# A nanobody against a Tissierellia DUF2922 protein

A phenylalanine on a β-strand marked the middle of this site, with a helical surface alongside it. The target was a DUF2922 domain-containing protein from Tissierellia, and the binder a nanobody. All structures and outcomes here were computed, not measured.

Target sequence: MKKTLSMTLILEDGKNMAFTISNIKNMSADEAADIIKTFDYKSVLAKDNLKVTGIKKADIISTSYEEITVI

Starting nanobody: QVQLVETGGGLVQPGGSLRLSCTASGFTFGDYYMNWVRQAPGKGLEWLSGIYDRKGPTYYADSVKGRFTISRDNAKNTLYLQMNSLQPDDTAVYFCAKGDEEYYDDMWELKIDIWGQGTQVTVSS

Numbering runs sequentially along each chain, without an antibody scheme. In the starting model, the binder's CDR3 paired backbone to backbone with target Ala18, Thr20 and Ser22, while binder Trp47, Leu110 and Ile112 gathered around that phenylalanine, Phe19. Each mutant was compared with the parent sequence, meaning the best design up to that point.

## Asp53 to Pro

Binder Asp53, in CDR2, had no persistent contact with the target. Our calculations indicated that proline was about neutral toward complex formation, and it was not kept. Proline found no partner either, and although the nanobody shifted, the rearrangement brought no evident advantage.

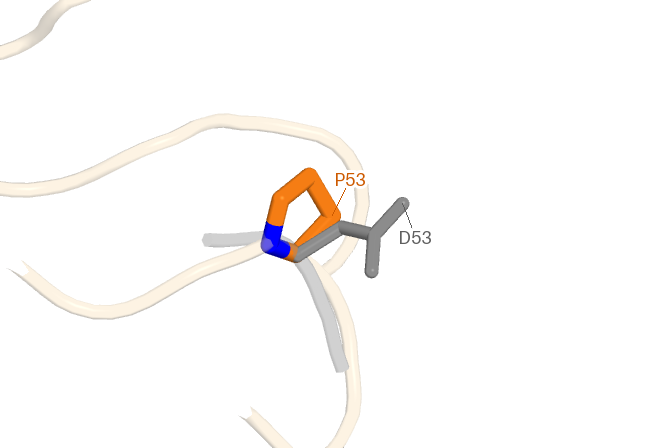
Asp53 to Pro, with the old binder overlaid on the new pose: the old side chain is gray, the new one orange, and target residues, blue elsewhere, are too distant to draw. In every panel, a dashed line is a polar contact in that particular model; some don't hold up in repeat predictions, and the text doesn't count them.

## Glu109 to Tyr

Binder Glu109, in CDR3, rested against target Ala18. With tyrosine in its place, predicted binding improved greatly, and this mutant became the parent sequence.

Tyrosine still lay on Ala18, but the nanobody moved. Binder Tyr33 gained a hydrogen bond to target Ser43, binder Leu45 reached target Met27, and binder Trp47 left target Phe19 and Ile21. A strand-favoring aromatic residue probably suited alanine's methyl group better than a carboxylate did, though the new pose may also have contributed.

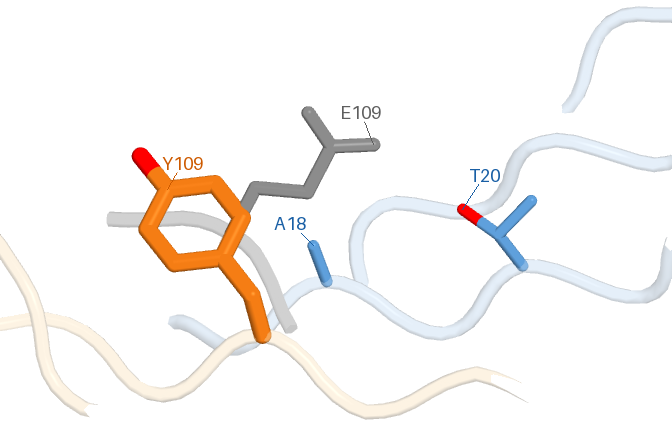
Glu109 to Tyr, with target Ala18 and Thr20.

## Lys111 to Met

Binder Lys111 lay against target Thr20, within the paired stretch of CDR3. Methionine pushed predicted binding sharply downward, so lysine stayed. The mutant could not be placed reliably on the target, leaving no contacts to interpret. Lysine's charge may have mattered, since a similarly long, neutral chain did not replace it.

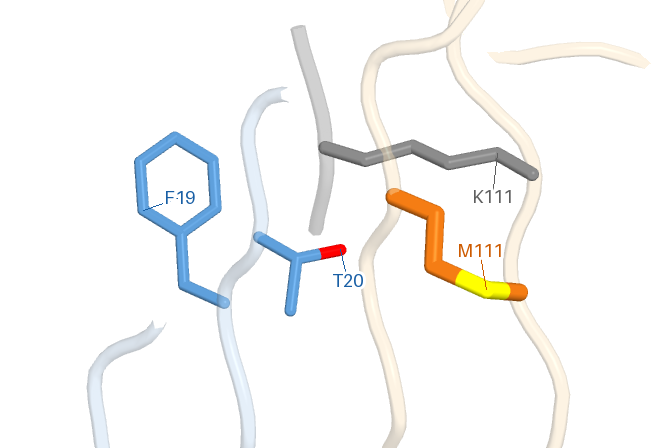
Lys111 to Met, with target Phe19 and Thr20.

## Lys111 to Asn

The same lysine over target Thr20 was changed to asparagine. In our calculations this strongly disfavored complex formation, and it was dropped. Asparagine hydrogen-bonded to Thr20, but the pose moved and binder Tyr33 lost target Ser43. Together, the two substitutions suggested that neither length nor polarity alone could stand in for lysine.

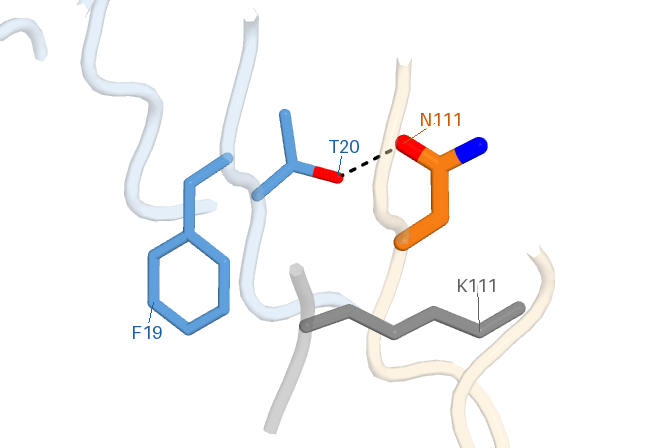
Lys111 to Asn, with target Phe19 and Thr20.

## Asp53 to Ala

Binder Asp53, still without a stable target partner, was trimmed to alanine. When this entered the parent sequence, predicted binding declined, so aspartate remained. Alanine made no lasting contact either, and the contacts did not explain the loss.

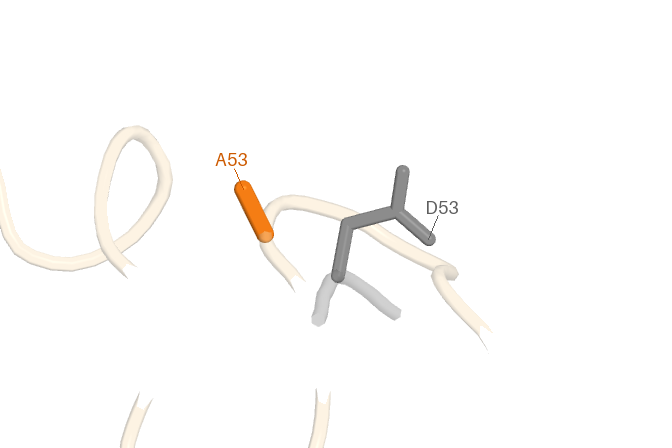
Asp53 to Ala, with the old binder overlaid on the new pose and no target residue near enough to draw.

## Leu110 to Phe

Binder Leu110 sat among target Met17, Phe19, Phe39, Tyr41 and Val44, its backbone bonded to target Ala18 and Thr20. Phenylalanine drove predicted binding strongly upward and was carried forward alongside Tyr109.

The backbone bonds survived, and the ring nestled against target Phe19, Phe39 and Val44. Binder Trp115 traded target Ile21 for Ile24, Met27 and a hydrogen bond to the Asn23 backbone, while binder Ile112 left target Phe19. The larger ring probably filled this aromatic patch more fully.

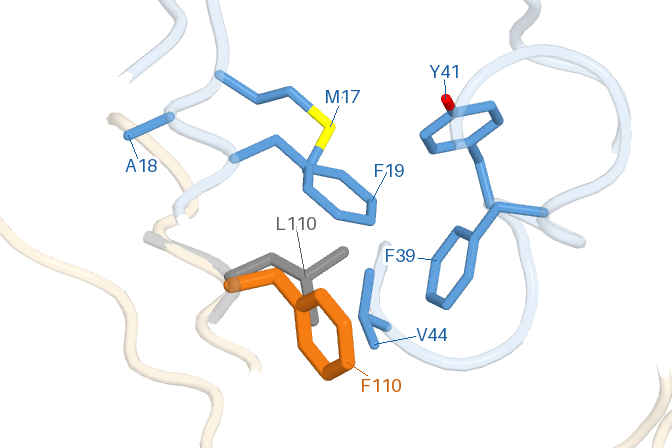
Leu110 to Phe, with target Met17, Ala18, Phe19, Phe39, Tyr41 and Val44.

## Tyr59 to Lys

Binder Tyr59, in CDR2, lay across target Asp40, Lys42 and Ser43. Our calculations indicated that lysine heavily disfavored complex formation, and it was discarded. It only grazed target Lys42, and binder Tyr33 and Tyr52 both lost their hydrogen bonds to target Ser43. Losing the ring probably loosened this region, perhaps aided by repulsion between the lysines.

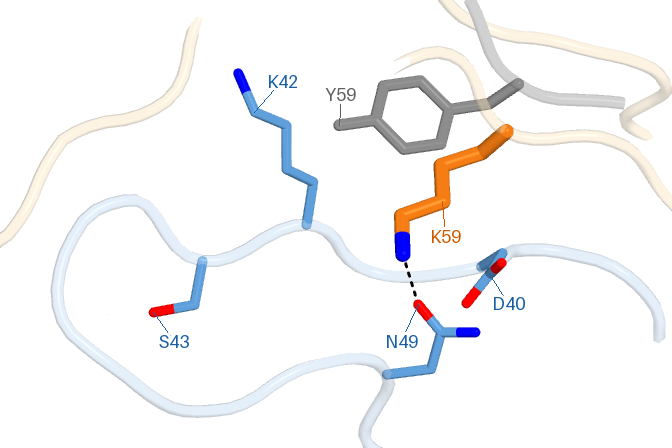
Tyr59 to Lys, with target Asp40, Lys42, Ser43 and Asn49.

## Tyr52 to Ser

Binder Tyr52, also in CDR2, touched target Ser43 and hydrogen-bonded to its backbone. When serine was introduced, modelled binding declined, and tyrosine was retained. Serine kept no regular contact, presumably because its hydroxyl could not reach as far.

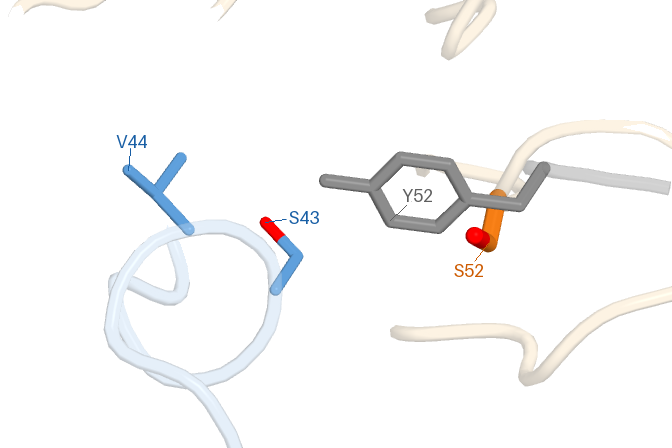
Tyr52 to Ser, with target Ser43 and Val44.

## Tyr59 to Trp

Binder Tyr59, spanning target Asp40, Lys42 and Ser43, was enlarged to tryptophan. This pushed predicted binding downward and was not adopted. Tryptophan touched the same residues, but binder Tyr52 lost target Ser43, and binder Asp106 lost its salt bridge to target Lys15. The bulkier ring may have disturbed its neighbor Tyr52.

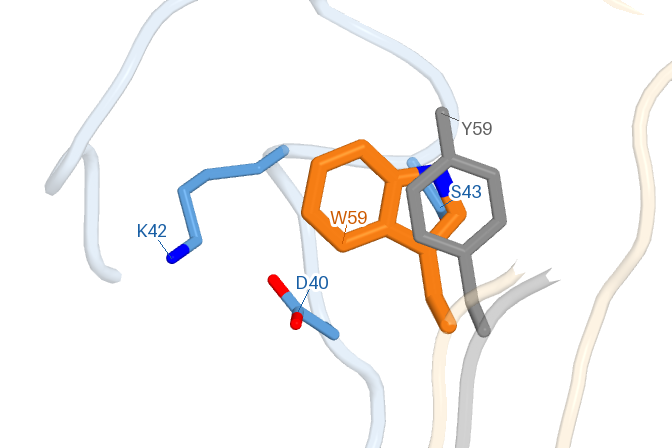
Tyr59 to Trp, with target Asp40, Lys42 and Ser43.

## Ile112 to Ser

Binder Ile112 made backbone hydrogen bonds with target Thr20 and Ser22. By our calculations, serine greatly disfavored complex formation, so isoleucine stayed. No trustworthy pose emerged. Serine has the same backbone groups, so a branched hydrophobic side chain may have been needed to hold them in a strand conformation.

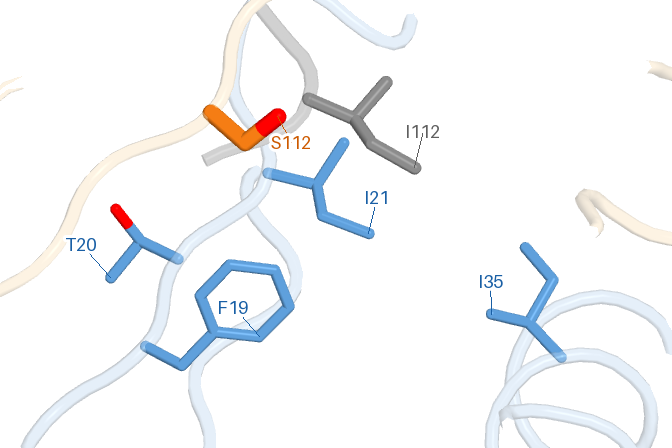
Ile112 to Ser, with target Phe19, Thr20, Ile21 and Ile35.

## Tyr59 to Val

Valine replaced the binder's Tyr59 ring over target Asp40, Lys42 and Ser43. With this substitution, predicted binding fell steeply, and the parent sequence stood. Valine reached Asp40 and Lys42 but not Ser43, which also lost its hydrogen bonds from binder Tyr33 and Tyr52. Lysine, tryptophan and valine all broke the Tyr52 bond, suggesting that Tyr59 helped position its neighbor.

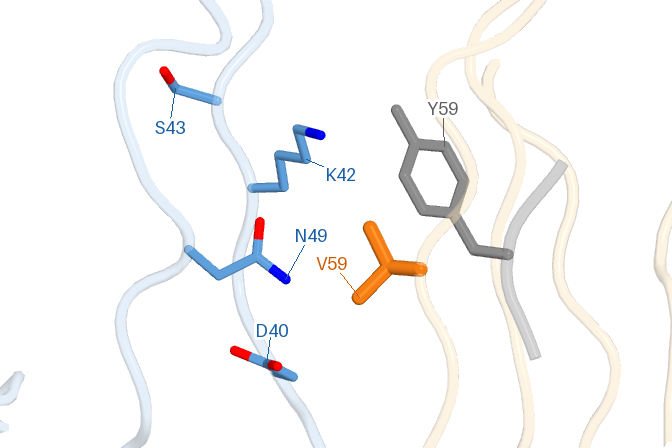
Tyr59 to Val, with target Asp40, Lys42, Ser43 and Asn49.

## Tyr109 to Phe

Binder Tyr109 covered target Ala18. Basically, phenylalanine left predicted binding where it was, and tyrosine was kept. The ring still met Ala18, so the hydroxyl seemed dispensable. The salt bridge from binder Asp106 to target Lys15 disappeared at no evident cost.

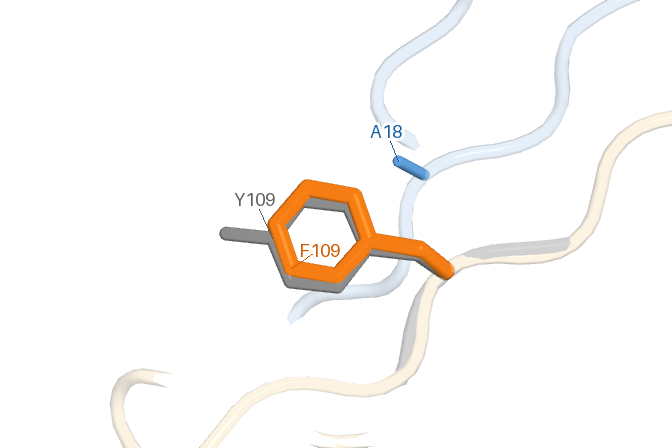
Tyr109 to Phe, with target Ala18.

## Met107 to Gln

Binder Met107, in CDR3, stretched along target Asn16, Met17 and Ala18. Our calculations indicated that glutamine disfavored complex formation, and it was set aside. Only the Asn16 contact remained, probably because an amide suited the nonpolar residues less well.

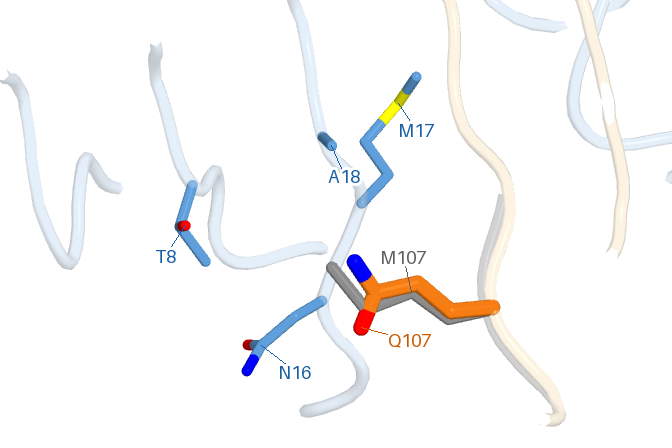
Met107 to Gln, with target Thr8, Asn16, Met17 and Ala18.

## Asp113 to Asn

Binder Asp113, late in CDR3, merely brushed target Ser22. When asparagine was introduced, predicted binding dropped sharply, so aspartate remained. The new residue's backbone bonded to target Asn23, while binder Trp115 lost its own bond there and its contact with target Met27. That rearrangement, or the missing charge, may have been responsible.

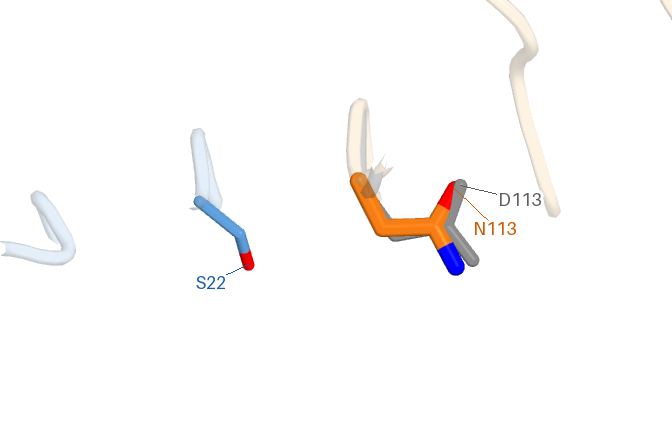
Asp113 to Asn, with target Ser22.

## Asp113 to Lys

Lysine reversed the charge of binder Asp113, which lightly touched target Ser22. This sent predicted binding far downward and was not kept. Lysine leaned on Ser22, and the contacts did not explain the drop. Both substitutions here removed a negative charge, which may have helped shape CDR3.

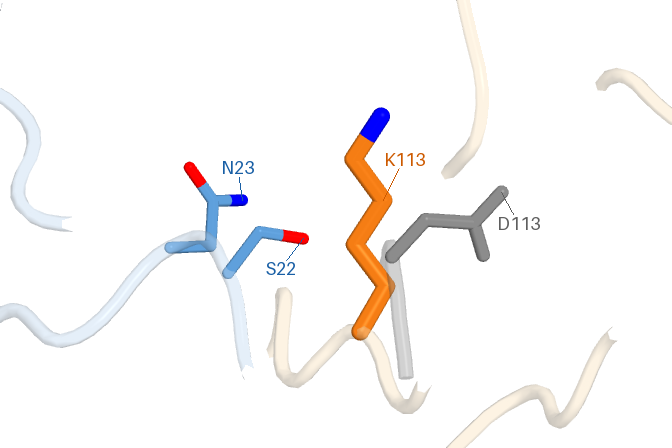
Asp113 to Lys, with target Ser22 and Asn23.

## Tyr33 to Gln

Binder Tyr33, in CDR1, touched target Phe39 and Ser43 and hydrogen-bonded to the latter. Our calculations indicated that glutamine strongly disfavored complex formation, and tyrosine stayed. Glutamine held no consistent contact, and binder Trp115 lost target Ile24 and its bond to target Asn23. The rigid ring probably supplied both packing surface and a well-placed hydroxyl.

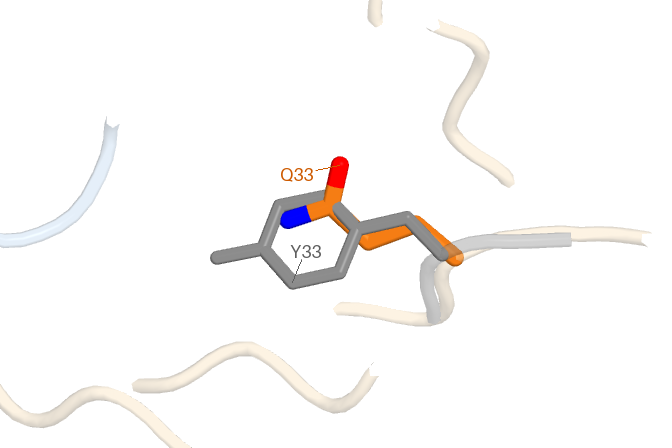
Tyr33 to Gln, with the old binder overlaid on the new pose and no target residue near enough to draw.

## What this target wants

The best design carried Glu109 to Tyr and Leu110 to Phe. It was predicted to bind far better than the starting nanobody, with a confidently modelled interface.

Final nanobody: QVQLVETGGGLVQPGGSLRLSCTASGFTFGDYYMNWVRQAPGKGLEWLSGIYDRKGPTYYADSVKGRFTISRDNAKNTLYLQMNSLQPDDTAVYFCAKGDEEYYDDMWYFKIDIWGQGTQVTVSS

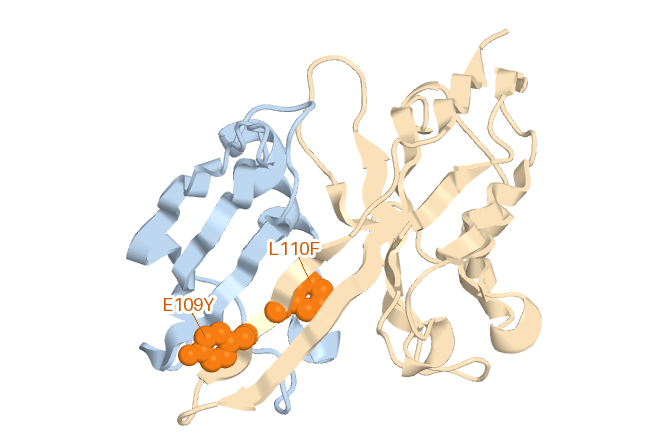
The final complex, with the target pale blue, the binder pale orange and the substituted side chains as orange spheres.

The predictions favored a CDR3 whose backbone, at binder Trp108, Phe110 and Ile112, paired with target Ala18, Thr20 and Ser22. Along that binder strand they preferred methionine at 107, tyrosine or phenylalanine at 109, and phenylalanine at 110 against target Phe19, Phe39 and Val44. Binder Lys111, Ile112 and Asp113 also outperformed every replacement tried, for less visible reasons.

On the helical side, they favored binder tyrosines at 33, 52 and 59, clustered around target Ser43. Binder framework residues Leu45, Trp47 and Trp115 added nonpolar packing but were never varied. The changes to avoid, by these predictions, were shrinking those tyrosines, enlarging Tyr59, making 107 or 112 polar, and removing the original charge at 111 or 113.